Designing a minibinder against adenine phosphoribosyltransferase

The target is adenine phosphoribosyltransferase from Roseiflexus castenholzii.

Target sequence: MTINLTDLIRNVPDFPVPGIQFKDITPLLQHGAAFKQVIDTLAARYEGRSLDAVVGVESRGFIFSAPLAYRLGIGLVPIRKPGKLPWETFAVEYDLEYGSNKLEMHRDALDPGARVVVIDDVLATGGTVAAACQLVETAGAVVEEVACLIELTLLKGRERLANYSFFSMLQY

Starting binder sequence: SRRRRELAREVLELLRKVYDDYDDDEVEQRFDFVMASAAKIKDDEDYEKWMEEQIEILKEMLAEKEAERARR

The two are predicted to dock like this:
């Protein structure tokens, strides 16, 4: 039985400011069968692709990347904001329309030639995930696909990921 | 445009101040939904006016937060 996941995404009007329609995923997370369905769908997509790791973007991306890595029986590689990882890192600085940001990944996290999937919870402008893909490539590894739970389509992040295969579970 | 980027930066900076006790990724997600709503506005003048209105609302929220902290 397939659960309609959009029924479990709470629309919170006027949050954080008037005129906004915020999408709250917590009812989906609290629904065990729906959360299982999200992970099972991703796992079915990726089992058989011989992936070496799941790369997860902090911190809400870990909600999905960690159980996926467990389900596939492969390791999880976190990508985090500067200063949060405790060992030697590759770093990437990336420009956003509204500023710049920086992400880090441990230098020893991926062997050259490793194949990975990059997981986040929400694709907005795509800057964060594109930078995550660059970190993977800096390590000499290969991004098999980028996946997210929610794509905010009007922000056109998919276009920023044009060099990668991309999958989104829900589109708003 | 340069003006759209300036407005977006100001919204993000104000959100960071209003929600200075929240994790960075929570604040950024709130910003992403503000920008998703702004993206529905096709006319440049309407977009800029709407964004300027959000900036004013955020400034009022920040002033209220600072007043609350001063009363403690």
């Amino acid at each position: 039985m397939t659960i309609n996941l959009t029924d479990l995404i709470r629309n919170v009007p006027d949050f954080p400011v008037p005129g906004i329609q915020f999408k709250d995923i917590t009812p989906l997370l609290q629904h065990g069968a729906a959360f299982k369905q999200v992970i099972d769908t991703l796992a079915a997509r990726y089992e058989g692709r011989s992936l070496d790791a799941v790369v997860g973007v902090e911190s809400r991306g870990f909600i999905f990347s960690a159980p996926l890595a467990y389900r596939l029986g492969i390791g999880l590689v976190p990508i985090r904001k500067p200063g949060k990882l405790p060992w030697e890192t590759f770093a990437v600085e990336y420009d956003l329309e509204y500023g710049s940001n920086k992400l880090e990944m441990h230098r020893d996290a991926l062997d050259p030639g490793a194949r990975v999937v990059v997981i986040d919870d929400v694709l907005a402008t795509g800057g964060t995930v594109a930078a995550a893909c660059q970190l993977v490539e800096t390590a000499g590894a290969v991004v098999e696909e980028v996946a997210c739970l929610i794509e905010l389509t009007l922000l056109k992040g998919r276009e920023r990921l044009a060099n990668y295969s991309f999958f989104s579970m829900l589109q708003y | 445009s340069r003006r759209r980027r300036e407005l977006a930066r100001e919204v993000l900076e104000l959100l960071r101040k209003v929600y200075d006790d929240y994790d960075d990724d929570e604040v950024e997600q709130r910003f992403d939904f503000v920008m998703a709503s702004a993206a529905k506005i096709k006319d440049d003048e309407d977009y800029e006016k709407w964004m300027e209105e959000q900036i004013e609302i955020l400034k009022e929220m920040l002033a209220e937060k600072e007043a609350e902290r001063a009363r403690r």

All structures and outcomes here are computed predictions, untested by experiment.

Problem: What does Asp25His + Phe33Asp + Val34Leu, all in the binder's second helix, do to the starting design?

Solution: Predicted affinity is far lower, and the starting design remains the parent sequence. In the parent, Asp25 hydrogen-bonds to target Ser59 and forms a salt bridge with target Arg60. Phe33 rests against the target's Phe22, Lys23 and Leu152, and Val34 against its Pro16 and Ile20. The candidate cannot be placed reliably on the target. Removing a paired charge and pushing another into a greasy patch could both hurt, but their effects cannot be separated.

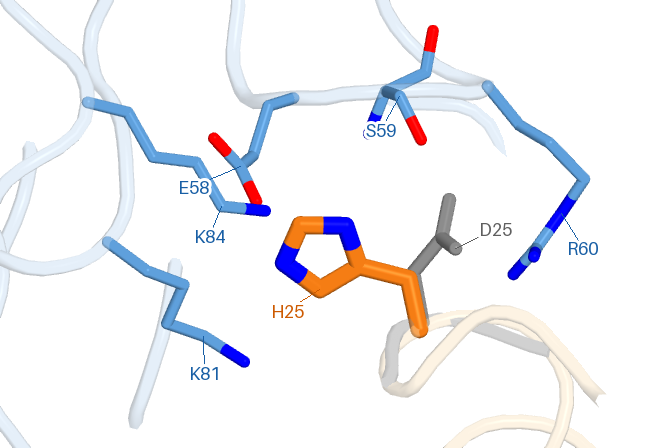
Asp25His, overlaid on the parent's pose, with the old side chain gray, the new one orange, and target residues including Ser59 and Arg60 blue. Throughout, dashed lines are the polar contacts of just the one model drawn; only those that persist from model to model count as bonds in the text.

Problem: How does the binder fare with Phe33Ser alone?

Solution: It is a poorer predicted binder than the parent sequence. Serine still touches target Phe22 but no longer reaches Lys23 or Leu152, suggesting that the broad ring is needed to span this patch. The salt bridge from binder Asp25 to target Arg60 also disappears.

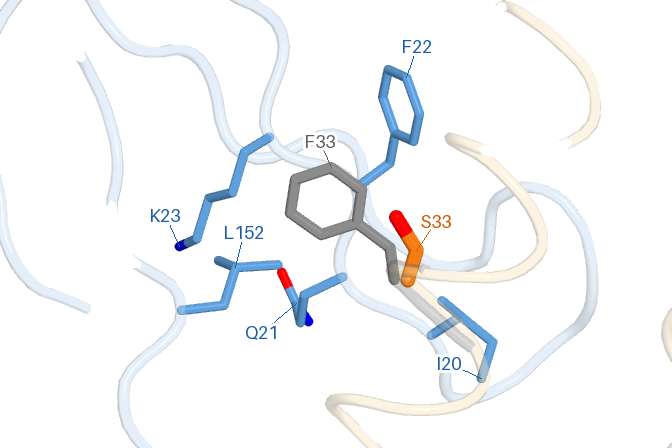
Phe33Ser beside target Phe22, Lys23 and Leu152.

Problem: What about Phe31Leu + Phe33Ser + Ala39Lys, along the second helix?

Solution: The predicted effect is strongly negative, and no dependable binding mode emerges. In the parent sequence, Phe31 lies against target Tyr98 and Ala39 against target Leu154. Since Phe33Ser alone costs less, disturbing one or both of these nonpolar contacts probably adds to the damage.

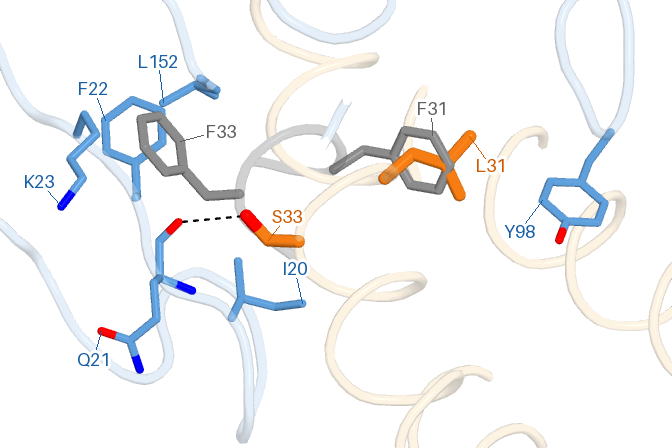
Phe33Ser and Phe31Leu with target Phe22, Lys23, Tyr98 and Leu152.

Problem: How does a small nonpolar side chain serve the binder in Phe33Ala?

Solution: This replacement is predicted to be deleterious. Like serine, alanine keeps target Phe22 and loses Lys23 and Leu152, so serine's polarity is unlikely to be its only drawback.

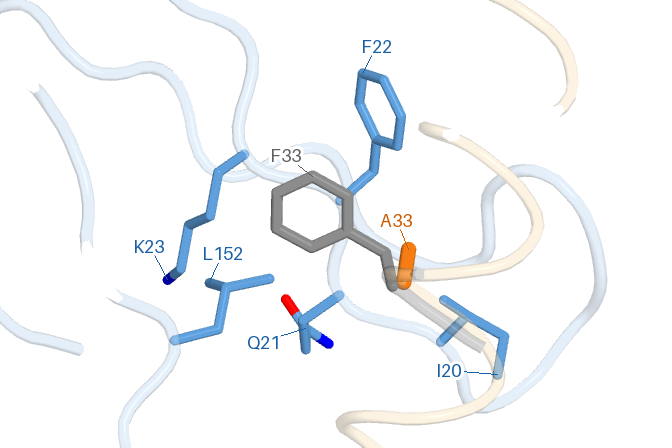
Phe33Ala beside target Phe22, Lys23 and Leu152.

Problem: What follows from Ala39Gly, farther along the second helix?

Solution: Predicted affinity is lower. Alanine's methyl group meets target Leu154, whereas glycine makes no lasting contact. Glycine also tends to loosen helices, so both packing and stability may suffer.

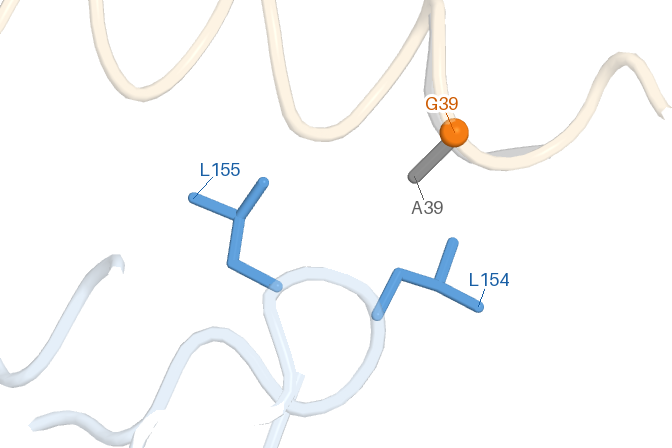
Ala39Gly near target Leu154 and Leu155.

Problem: Does Ser37Asn, in the same helix, make a difference?

Solution: It is predicted to be neutral and is not kept. Either side chain sits against target Ile20, which suggests room for a slightly larger polar group. Binder Ile57 loses its contact with target Val17 at no evident cost.

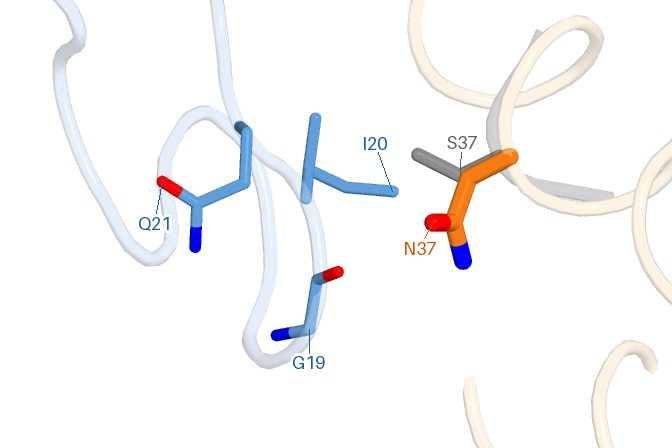
Ser37Asn alongside target Gly19, Ile20 and Gln21.

Problem: What comes of Tyr19Met + Glu26Ile + Arg30Tyr, in a binder loop and the second helix?

Solution: The candidate is a far poorer predicted binder, with an uncertain position on the target. In the parent sequence, Tyr19 touches target Pro16, Arg30 lies along target Phe15 and Pro16, and Glu26 only grazes target Arg60. Lost ring packing on the proline, or lost negative charge near the arginine, might matter, but no single replacement can be blamed.

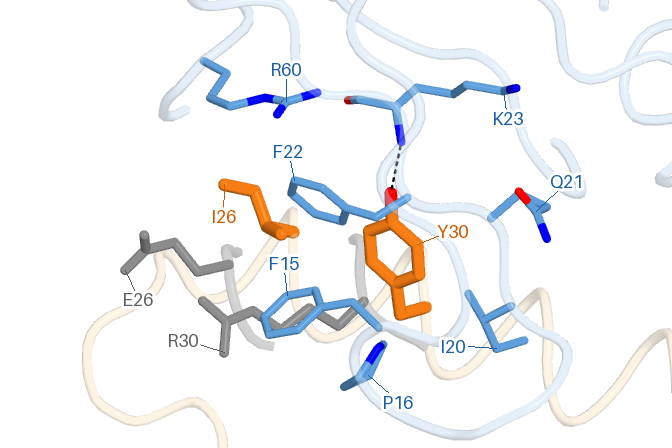
Arg30Tyr and Glu26Ile with target Phe15, Pro16, Phe22 and Arg60.

Problem: Phe33Leu trades the binder's aromatic ring for a branched hydrophobic group. What is the effect?

Solution: It is predicted to be strongly deleterious. The parent's packing on target Phe22, Lys23 and Leu152 gives way to a complex with no reliable arrangement. Hydrophobicity alone seems insufficient, and the flat ring's shape may matter. The contacts do not explain why leucine fares worse than alanine or serine.

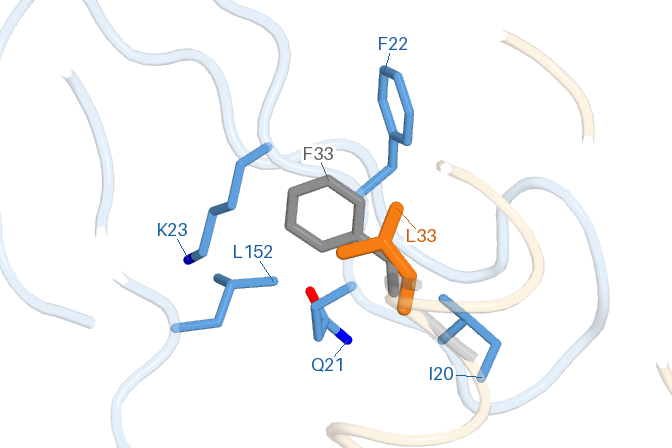
Phe33Leu beside target Phe22, Lys23 and Leu152.

Problem: How does Leu12Phe + Gln54Lys + Ile57Leu, in the first and third helices, compare with the parent?

Solution: Predicted affinity is higher, and this candidate becomes the parent sequence. Phe12 keeps leucine's contact with target Tyr98, now ring against ring. Where Gln54 only brushes target Val17 and Pro18, Lys54 donates a hydrogen bond to the Pro18 backbone. Leu57 covers target Val17 and Pro18 as isoleucine does, and binder Met61 now meets Val17 too. A firmer hold on this target loop is a plausible reason, though the gain belongs to the replacements as a group.

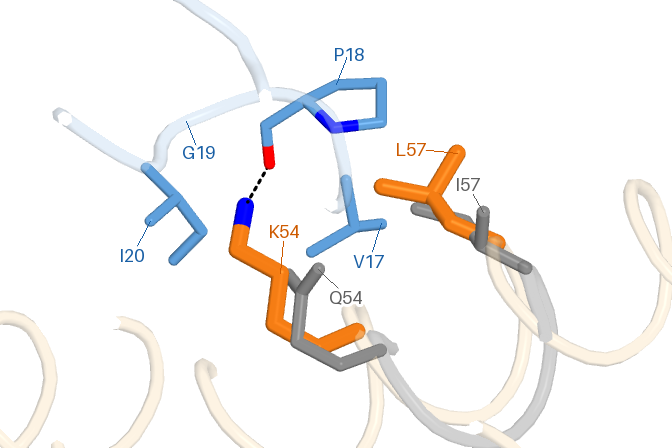
Ile57Leu and Gln54Lys by target Val17 and Pro18.

Problem: What happens with Arg30Phe in the second helix?

Solution: The result is a better predicted binder, and Phe30 joins the parent sequence. The ring retains arginine's contacts with target Phe15 and Pro16 and adds target Phe22, which binder Gln29 gives up. Binder Tyr19 also reaches target Phe15. An uncharged aromatic group probably suits this cluster of rings better than arginine does. Tyrosine appears here in an earlier, much poorer candidate, but either its hydroxyl or the accompanying replacements could account for that.

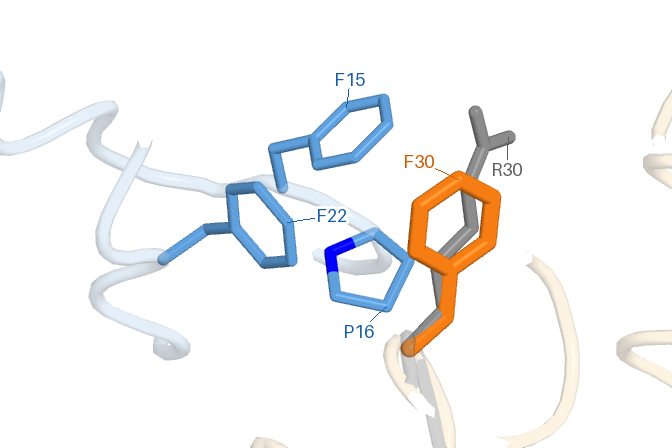
Arg30Phe among target Phe15, Pro16 and Phe22.

Problem: How does the third helix respond to the polar replacement Leu57Asn?

Solution: Predicted affinity is about the same, and Leu57 stays. Asparagine lies against target Val17 and Pro18 just as leucine does, so this position apparently does not demand a hydrophobic side chain.

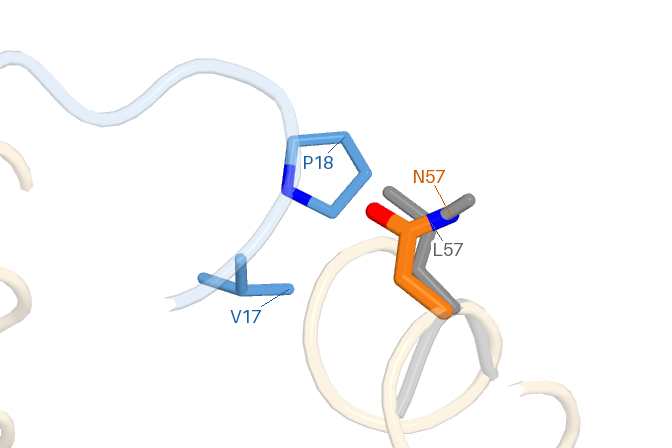
Leu57Asn next to target Val17 and Pro18.

Problem: What does Ala70Lys, near the end of the third helix, do?

Solution: The predicted effect is negligible, and the parent sequence stands. Neither residue holds a contact with the target, so the added charge probably has nothing to act on.

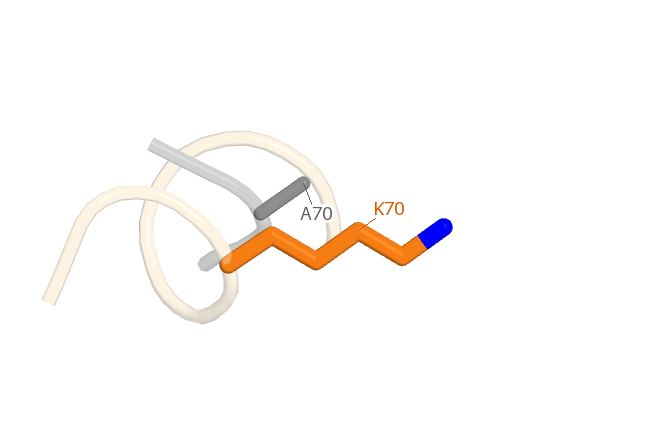
Ala70Lys, with no target residue near enough to draw.

Problem: What results from Phe12Leu + Phe33Gly + Tyr47Phe, one in each binder helix?

Solution: Predicted affinity is much lower. Gly33 abandons target Phe22, Lys23 and Leu152 and merely skims Ile20. Leu12 hardly reaches target Tyr98, which binder Ala8 now touches, and position 47 has no stable contact either way. Binder Asp25 loses its salt bridge to target Arg60, Gln29 its hydrogen bond to target Asp121, and Ala36 its packing on target Leu155. Earlier single replacements make position 33 the leading suspect, although glycine is not tested alone.

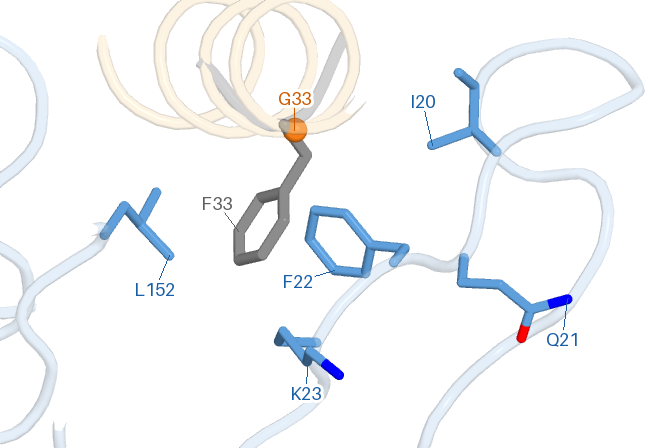
Phe33Gly with target Ile20, Phe22, Lys23 and Leu152.

Problem: Phe12Lys + Phe33Arg + Asp46Ala changes a charge in each helix. Which way does the prediction go?

Solution: The predicted effect is negative. Arg33 preserves the contacts with target Phe22, Lys23 and Leu152 and adds a hydrogen bond to the backbone of target Gln21. Lys12, however, only grazes target Tyr98 and Asn101, while position 46 stays off the interface. Binder Glu28 loses its salt bridge to target Lys81 and its hydrogen bond to Asn101, and binder Gln29 lets go of target Asp121. New packing by Ala8 on target Tyr98 and Gln29 on target Phe22 apparently does not compensate. Each replacement's share is unresolved.

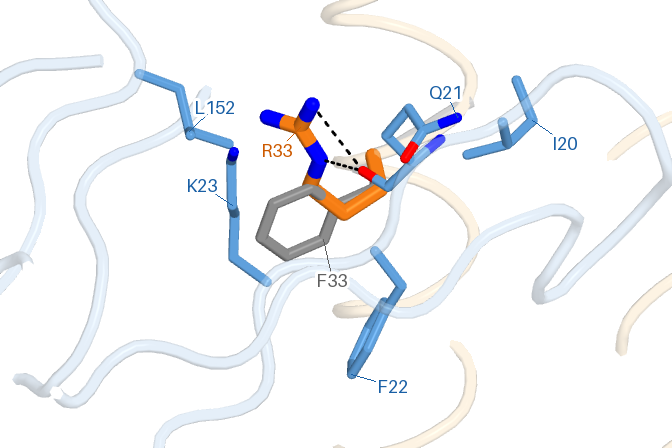
Phe33Arg with target Gln21, Phe22, Lys23 and Leu152.

Problem: What does the extra bulk of Ala36Leu do in the second helix?

Solution: It is predicted to be neutral, so Ala36 remains. Both side chains meet target Leu152 and Leu155. There seems to be space for leucine, but it finds no new partner.

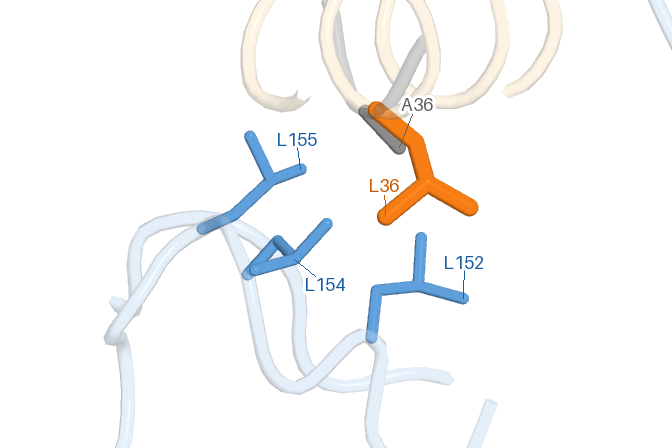
Ala36Leu near target Leu152, Leu154 and Leu155.

Problem: How does Phe12Met, in the first helix, fare?

Solution: The candidate is a comparable predicted binder, and Phe12 is retained. Methionine also leans on target Tyr98, suggesting that a sizeable nonpolar side chain can serve here without being aromatic.

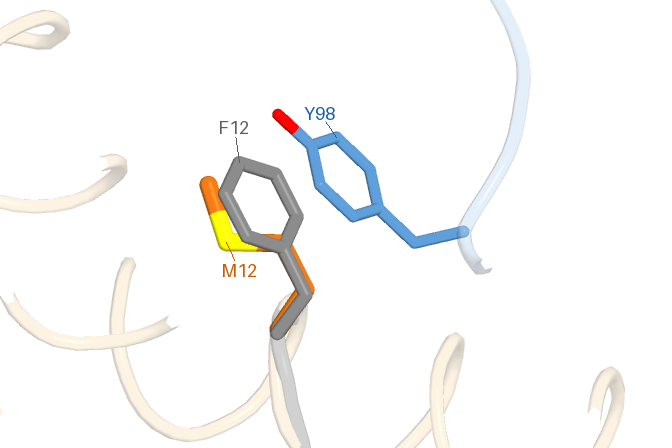
Phe12Met beside target Tyr98.

The best design overall carries Leu12Phe + Arg30Phe + Gln54Lys + Ile57Leu. It is a far better predicted binder than the starting design, and its interface is modelled with confidence.

Final binder sequence: SRRRRELAREVFELLRKVYDDYDDDEVEQFFDFVMASAAKIKDDEDYEKWMEEKIELLKEMLAEKEAERARR

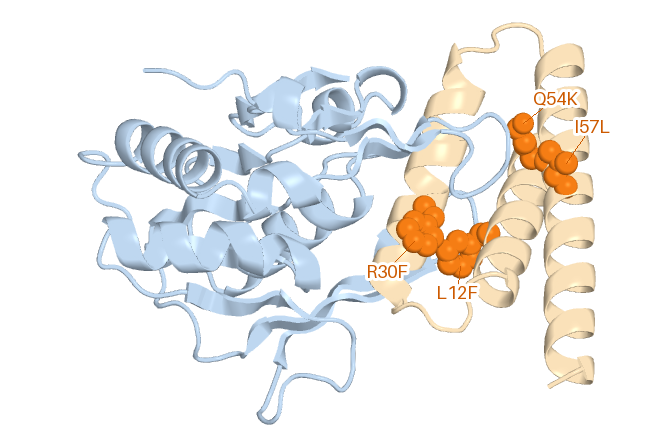
The whole final complex, with the target pale blue, the binder pale orange and the side chains that differ from the start as orange spheres.

Against this target, the predictions favor a second helix with phenylalanine at positions 30 and 33. Phe30 sits among target Phe15, Pro16 and Phe22, while Phe33 spans target Phe22, Lys23 and Leu152. Polar links accompany this packing: binder Asp25 with target Ser59 and Arg60, Glu28 with target Lys81 and Asn101, and Gln29 with target Asp121. None is tested alone, but several vanish in poorer candidates.

Around that core, the predictions favor phenylalanine or methionine at binder position 12 against target Tyr98, and alanine over glycine at position 39 against target Leu154. The third helix covers the target's Val17 and Pro18, with binder Lys54 bonding to the backbone, although that bond's own contribution is unknown. Binder positions 36, 37, 57 and 70 tolerate the replacements tried without gaining from them. The changes to avoid are glycine at position 39 and, above all, removing Phe33, since every candidate lacking it has lower predicted affinity.